Mutations in a nanobody against an Acidobacteriota beta-lactamase domain protein

The starting design is a 126-residue nanobody that lies along a strand of its target, a beta-lactamase domain protein from Acidobacteriota, and reaches a neighbouring helix with CDR3. All structures and effects on binding described here are computed predictions, not measurements.

Target sequence: MGTVDVYLTTHHGKKTSSSPQMVWALHPKVAIMNNGPTTGGSVEAWTTVHNSPGLLDLWQLHKALLNDKSHNSGESYIANLDEHCEGSWIKLTAAQDGSFTVENSRTGYSKSYKK

Starting nanobody: EVQLQASGGGLVQAGGSLRLSCAASGRISSNYYTAWFRQAPGKEREFVTAISWSGDTTSYTDSVKGRFTISRDNAKNTVYLEMNSLKPEDTAVYYCATMEYRPGRDPGDPDDYAYWGQGTQVTVSS

Computed backbone of the complex, before any changes:
């Protein structure tokens, strides 16, 4: 099985789509969890992705409101914080040299990763 | 223990340039981040930019992208901030800070940074 630089969660990061065997085999450098406020991103799914070997950062489309603080990423990595989503996005931009940038539209925070 | 010395501030006209330096003493490893924060009068301290000491990641707030560049010189244990196309809105005290980064830390949150330098004043006149 090959490795990836960026892993996008399936099924909004629901429990059934984020088995350790599948996610950890990919060795993602960065993960983007496309969860909603109460849909996807369970403590189990979040923890599986967060514990991926070699992972640098976990970005979230939404704060997982059913999780405690220790099972959410820092707010710079989270596009939407409130129950009533403002429509903020996470954008990934890849360059020809294999580097990529992830941006949080809510705050304008961006982070660039070298290959 | 890490000690940080920020320098390079000054008075400059709008459109001008400055280079800030953050010299570190003590042990710094590749998993540390050094960041610049700034604080204008009457405002909260805000994130500006950060770099990992490995050089593999850099971060910026939107208002400075394309104008500011962060870099590092590991031989001198120093991080630099090149500030170009300066605007009056960039007027602030600039602080450098560093932390050991690990999953769960937030580069944009000043409370996650363990070591802080003295501020250096940047004033941009119109």

Numbering is sequential along each chain, not by an antibody scheme. Binder Asp56, Thr58, Tyr60 and Asp62 form a ladder of backbone hydrogen bonds with target Lys114, Ser112, Ser110 and Gly108. Beside it, binder Phe47 rests on target Tyr109, and binder Lys65 makes a salt bridge with target Glu103. In CDR3, Tyr101, Asp106 and Pro107 meet target Asp57 and the stretch from Gly74 to Tyr77. Each round mutates the parent, meaning the best nanobody so far.

Round 1 makes D106E. Binder Asp106 sits against target Gly74 and Ser76, hydrogen bonding to the backbone of Glu75 and Ser76 and to the Ser76 side chain. Predicted affinity falls sharply, and no reliable pose emerges. An acid suits the exposed backbone amides at the start of a helix, and the extra methylene may be hard to fit with this version of CDR3.

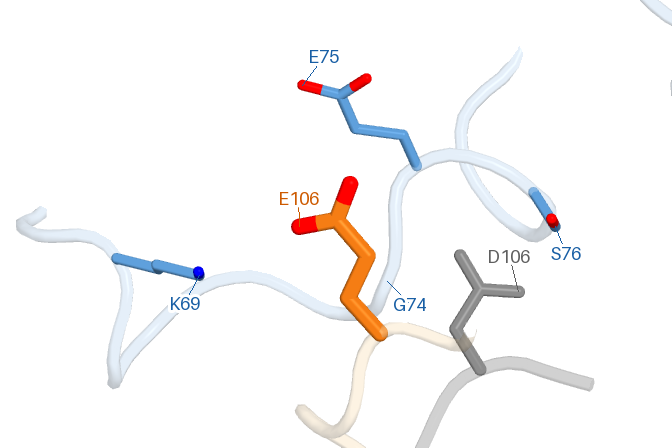
D106E beside target Gly74, Glu75 and Ser76, with the old side chain gray, the new one orange and target residues blue. These views use one predicted model apiece and draw its polar contacts as dashes; the text follows the consensus of the predictions, so the two can differ.

Round 2 combines P103V, R105I and D106E. Binder Pro103 only grazes target His50, Leu55 and Leu56, Arg105 brushes target Tyr77, and Asp106 caps the helix. The variant ranks higher and becomes the parent. Val103 nestles against target His50, Leu55, Leu56 and Asp57, with its backbone hydrogen bonding to His50. Ile105 stays peripheral, Glu106 keeps the capping bonds, and binder Gly104 gains a backbone bond with target Gly74. Since D106E alone does badly, one or both accompanying mutations probably let the loop accommodate it.

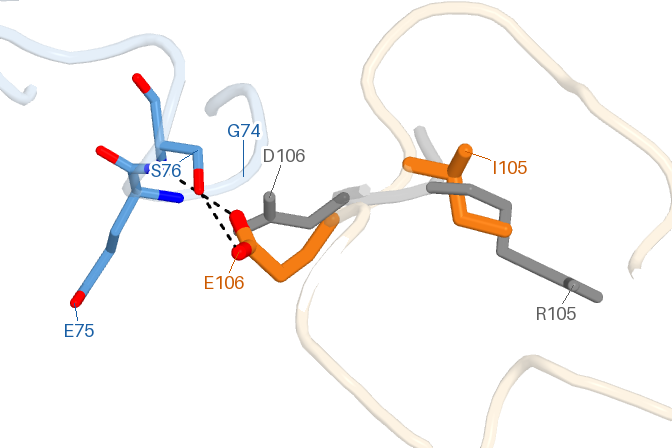
D106E and R105I with target Gly74, Glu75 and Ser76.

Round 3 tries T57K in CDR2, where the threonine leans on target Tyr113. The modelled interface deteriorates severely, leaving the nanobody without a dependable placement. A long, positive side chain may be crowded here, or repelled by nearby target Lys111.

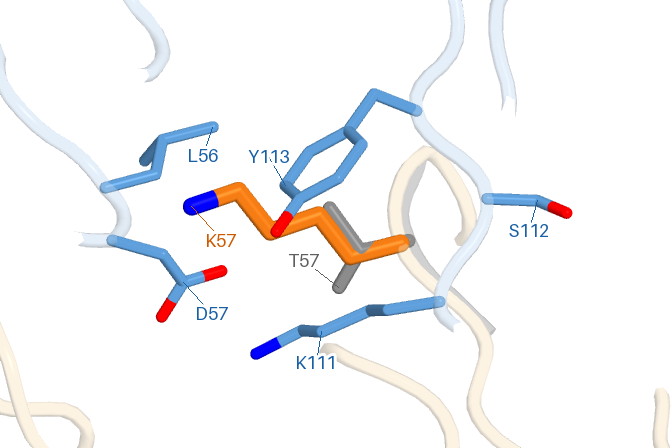
T57K laid onto the parent's pose, near target Lys111, Ser112 and Tyr113.

Round 4 brings together T58L, S59N and E106L. Binder Thr58 pairs with the backbone of target Ser112, Ser59 hydrogen bonds to target Tyr109 and touches Lys111, and Glu106 caps the helix. This design ranks far lower, and its pose is uncertain. Leucine's side chain cannot accept the capping hydrogen bonds, a plausible cost, although the other two mutations may contribute.

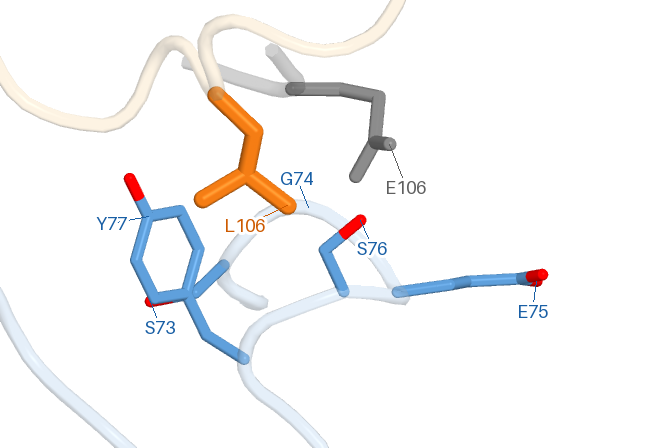
E106L laid onto the parent's pose, beside target Ser73 through Tyr77.

Round 5 introduces Y33F, S59R and E106D. Binder Tyr33 lies against target Lys111 and hydrogen bonds to it, Ser59 contacts target Tyr109 and Lys111, and Glu106 holds the start of the helix. Predicted affinity falls steeply, with no trustworthy complex to inspect. Arginine may be too large and positive beside target Lys111, or aspartate too short for the altered CDR3; the effects cannot be separated.

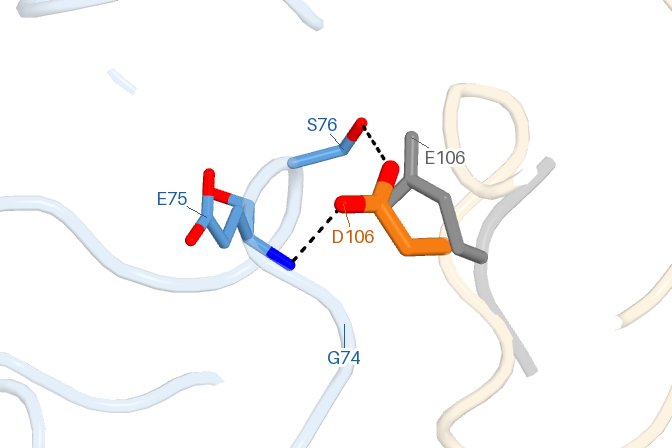
E106D with target Gly74, Glu75 and Ser76.

In round 6, T58P replaces the binder residue whose backbone pairs with target Ser112. The variant ranks far below the parent and has no well-defined pose. Proline lacks an amide hydrogen and restricts backbone angles, so it probably disrupts the strand pairing.

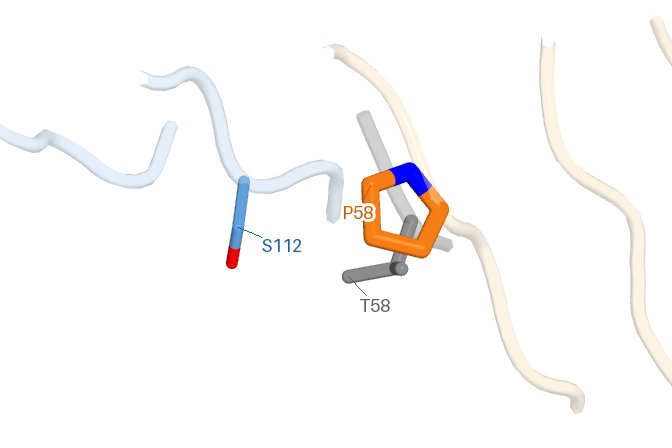
T58P opposite target Ser112.

Round 7 pairs T58S with Y101K. Binder Thr58 is the ladder's rung at target Ser112, while Tyr101 hydrogen bonds to target Asp57. The modelled interface deteriorates greatly, and the docking becomes unreliable. Although lysine could complement the target aspartate, losing the ring or adding charge near target Lys111 may outweigh that. Serine also favors strands less than threonine does.

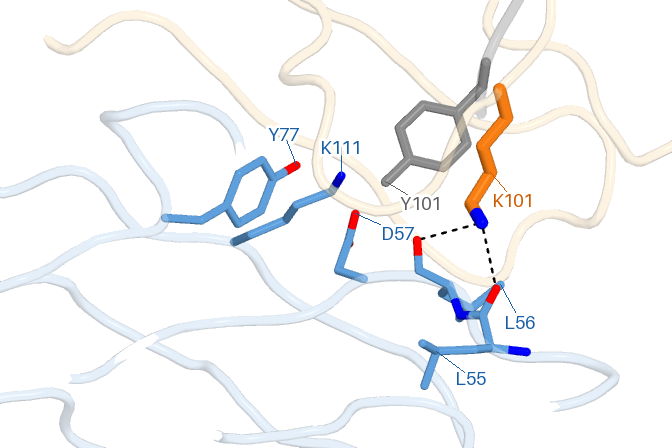
Y101K among target Leu56, Asp57, Tyr77 and Lys111.

Round 8 makes Y101H, again replacing the tyrosine that bonds to target Asp57. Predicted affinity rises, and the mutation is carried forward. His101 keeps the bond to target Asp57, settles against Leu56 and adds a hydrogen bond to that leucine's backbone. The smaller ring, with two polar nitrogens, seems better placed to reach both partners.

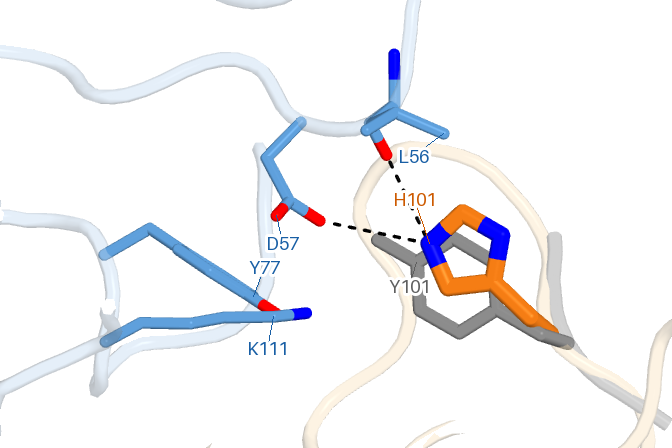
Y101H among target Leu56, Asp57, Tyr77 and Lys111.

Round 9 tests D56L, M99F and I105E. Binder Asp56 touches target Lys114 and pairs with its backbone, Met99 has no lasting target contact, and Ile105 skims target Tyr77. The result ranks lower. Leu56 preserves the contacts with target Lys114, Phe99 stays out of the interface and Glu105 remains marginal, so the contacts do not explain the decline. Removing a negative charge beside that lysine is one possibility.

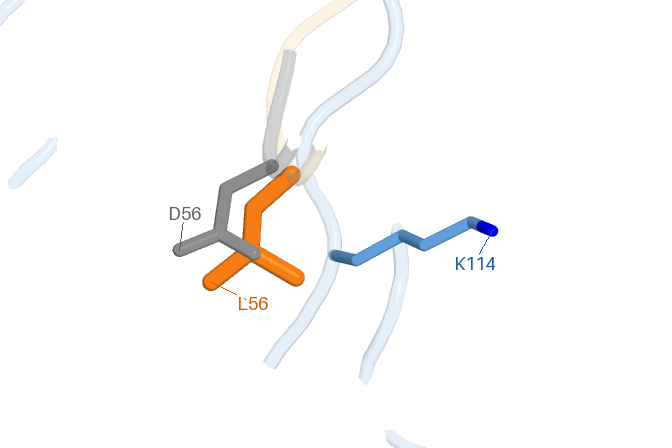
D56L next to target Lys114.

Round 10 changes CDR2 with G55K and S59L. Binder Gly55 makes glancing contact with target Lys114, and Ser59 is tucked against target Tyr109 and Lys111. There is a large fall in predicted affinity, and no convincing pose. Leucine may overfill the serine's space, while the new lysine would bring like charge toward target Lys114.

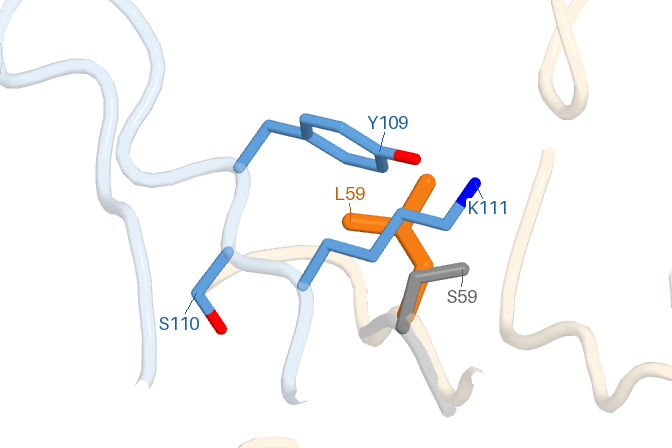
S59L laid onto the parent's pose, against target Tyr109, Ser110 and Lys111.

Round 11 applies V103W and E106S. Binder Val103 occupies the patch around target His50 and Leu55, and Glu106 bonds to target Glu75 and Ser76. The design ranks much lower and cannot be placed with confidence. Tryptophan is perhaps too bulky for the patch, and serine lacks glutamate's reach and charge; either could be responsible.

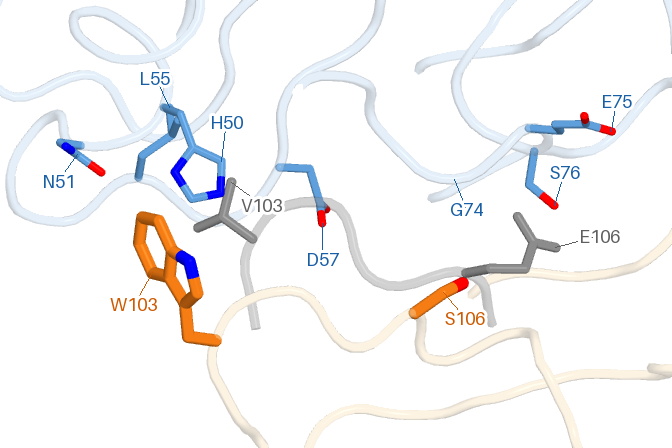
V103W and E106S laid onto the parent's pose, with target His50, Leu55, Glu75 and Ser76.

Round 12 makes E106K alone, at the glutamate that hydrogen bonds to target Glu75 and Ser76. The modelled interface deteriorates drastically, with no settled arrangement of the chains. Lysine's side chain cannot accept bonds from backbone amides, and its charge probably opposes the partly positive start of the helix.

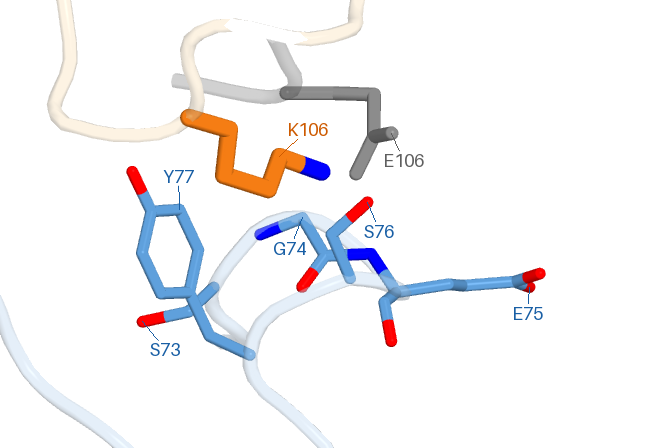
E106K laid onto the parent's pose, beside target Ser73 through Tyr77.

Round 13 couples Y33I with D112N. Binder Tyr33 touches and hydrogen bonds to target Lys111, whereas binder Asp112 has no persistent partner on the target. The modelled interface improves, and both mutations pass into the parent. Neither new residue makes steady target contact, though binder Glu106 now rests against target Ser76. The tyrosine's bond is evidently dispensable here, but the contacts leave the gain largely unexplained; an indirect effect on loop shape is possible.

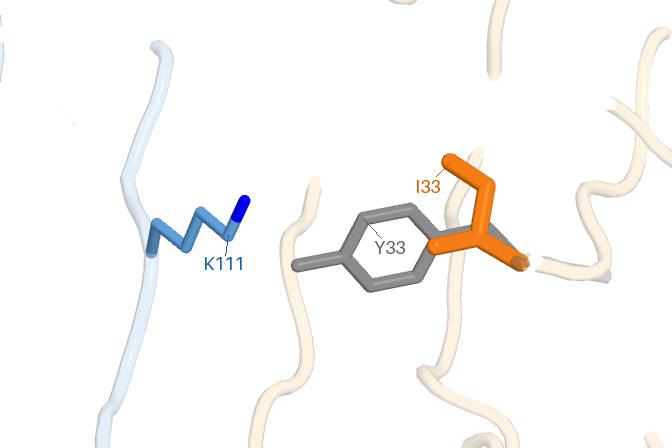
Y33I near target Lys111.

Round 14 tries D56Q, where the aspartate lies against target Lys114 and pairs with its backbone. Predicted affinity is essentially unchanged, and the parent stays. Gln56 loses the packing but retains the backbone bond, suggesting that a negative charge is not essential here and is unlikely to explain round 9 by itself.

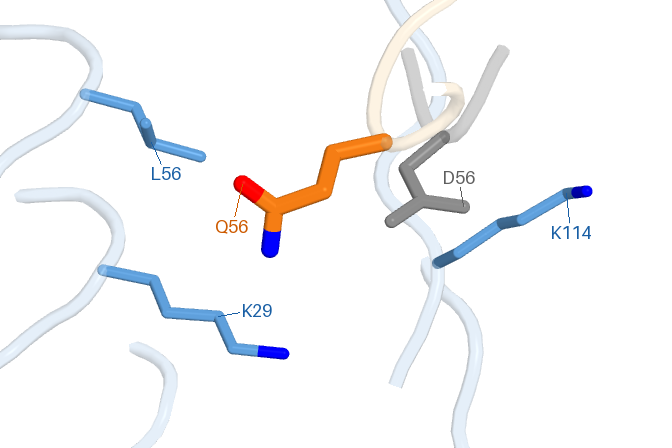
D56Q with target Lys29, Leu56 and Lys114.

Round 15 makes P107R and G108N in CDR3. Binder Pro107 sits against target Ser76, Tyr77 and Tyr109, and binder Gly108 just reaches target Ser76. The variant ranks far lower, with no credible pose. Proline's compact ring probably suits the tyrosines and steadies the loop, while glycine may permit a turn that asparagine makes less readily.

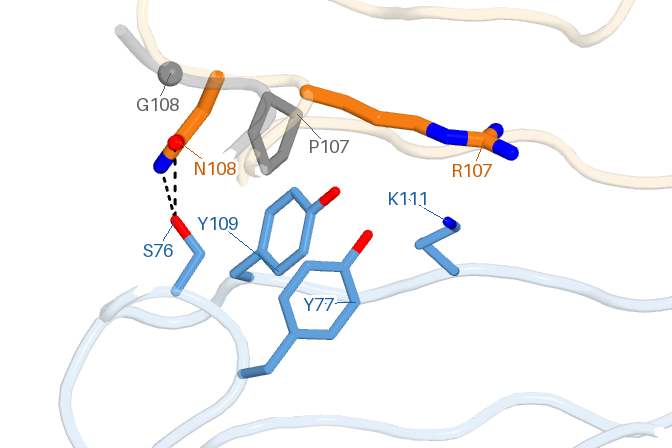
P107R and G108N near target Ser76, Tyr77, Tyr109 and Lys111.

Round 16 combines D56E, T58I and V103L. Binder Asp56 and Thr58 pair with target Lys114 and Ser112, while Val103 covers the patch at target His50 and bonds to that histidine through its backbone. Predicted affinity falls. Both ladder bonds survive, and Glu56 even adds a salt bridge to target Lys29 and contact with Leu56. Leu103 covers the same patch but loses the hydrogen bond, so its longer side chain may displace the loop, though this mutation is not tested alone.

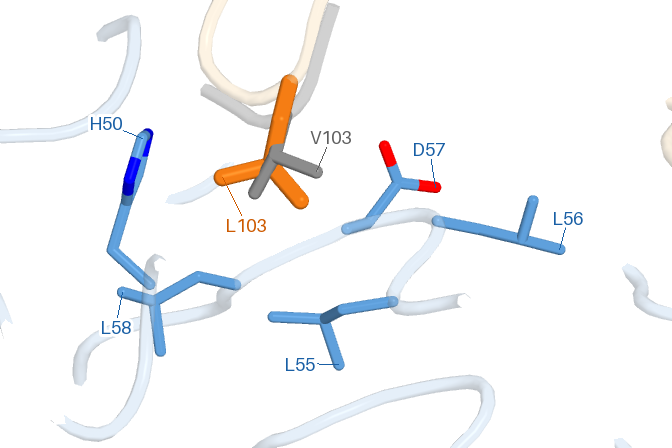
V103L against target His50 and Leu55 through Leu58.

Round 17 introduces S59E, H101R and G104Q. Binder Ser59 touches target Tyr109 and Lys111, His101 bonds to target Leu56 and Asp57, and Gly104 pairs with the backbone of target Gly74. The modelled interface deteriorates heavily, and the pose is unresolved. Each mutation enlarges a residue already in contact, so crowding is a likely cause, with no single one clearly to blame.

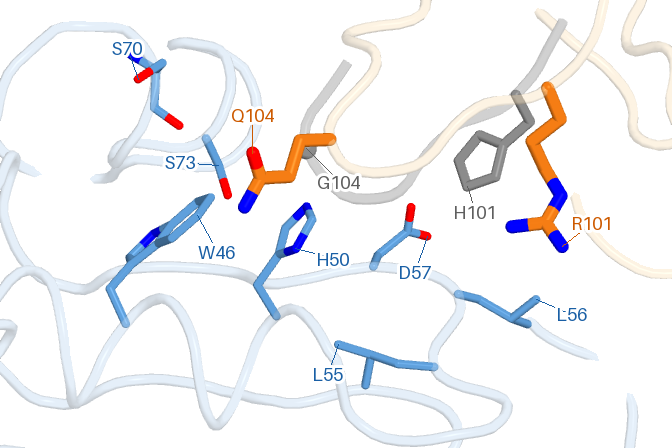
H101R and G104Q laid onto the parent's pose, near target His50, Leu56, Asp57 and Ser73.

The best design is the one from round 13, carrying Y33I, Y101H, P103V, R105I, D106E and D112N. It ranks far higher than the starting nanobody, and its interface is predicted with confidence.

Final nanobody: EVQLQASGGGLVQAGGSLRLSCAASGRISSNYITAWFRQAPGKEREFVTAISWSGDTTSYTDSVKGRFTISRDNAKNTVYLEMNSLKPEDTAVYYCATMEHRVGIEPGDPDNYAYWGQGTQVTVSS

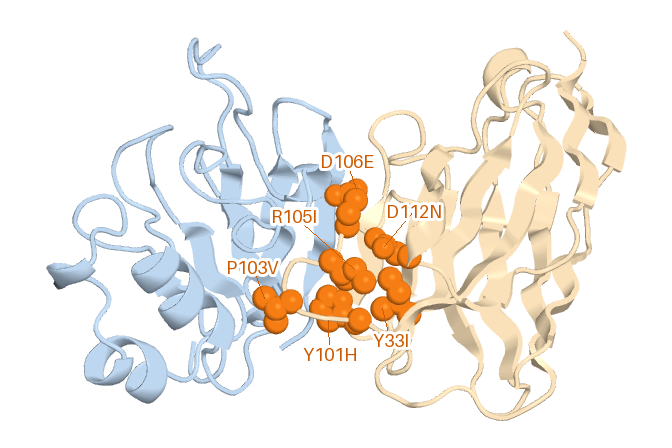
The whole final complex, with the target pale blue, the binder pale orange and side chains that differ from the start as orange spheres.

Against this target, the predictions favor a binder that pairs its backbone at positions 56, 58 and 60 with target Lys114, Ser112 and Ser110, supported by Phe47 on target Tyr109 and Lys65 at target Glu103. Along that strand they favor small residues, with threonine at binder positions 57 and 58 and serine at 59, while 56 accepts aspartate or glutamine. In CDR3 they favor histidine at 101 to bond with target Leu56 and Asp57, compact hydrophobic valine at 103 by target His50, glycine at 104, an acid at 106 to cap the helix, and proline at 107 against the target tyrosines. Glutamate at 106 is favored only in company with Val103 and Ile105, and binder Ile33 and Asn112 are supported only as a pair.

The clearest things to avoid in the binder are proline at 58 and lysine at 57 or 106. Larger side chains at 59, 103, 104 and 107 also appear unfavorable, although that evidence comes only from combined mutations.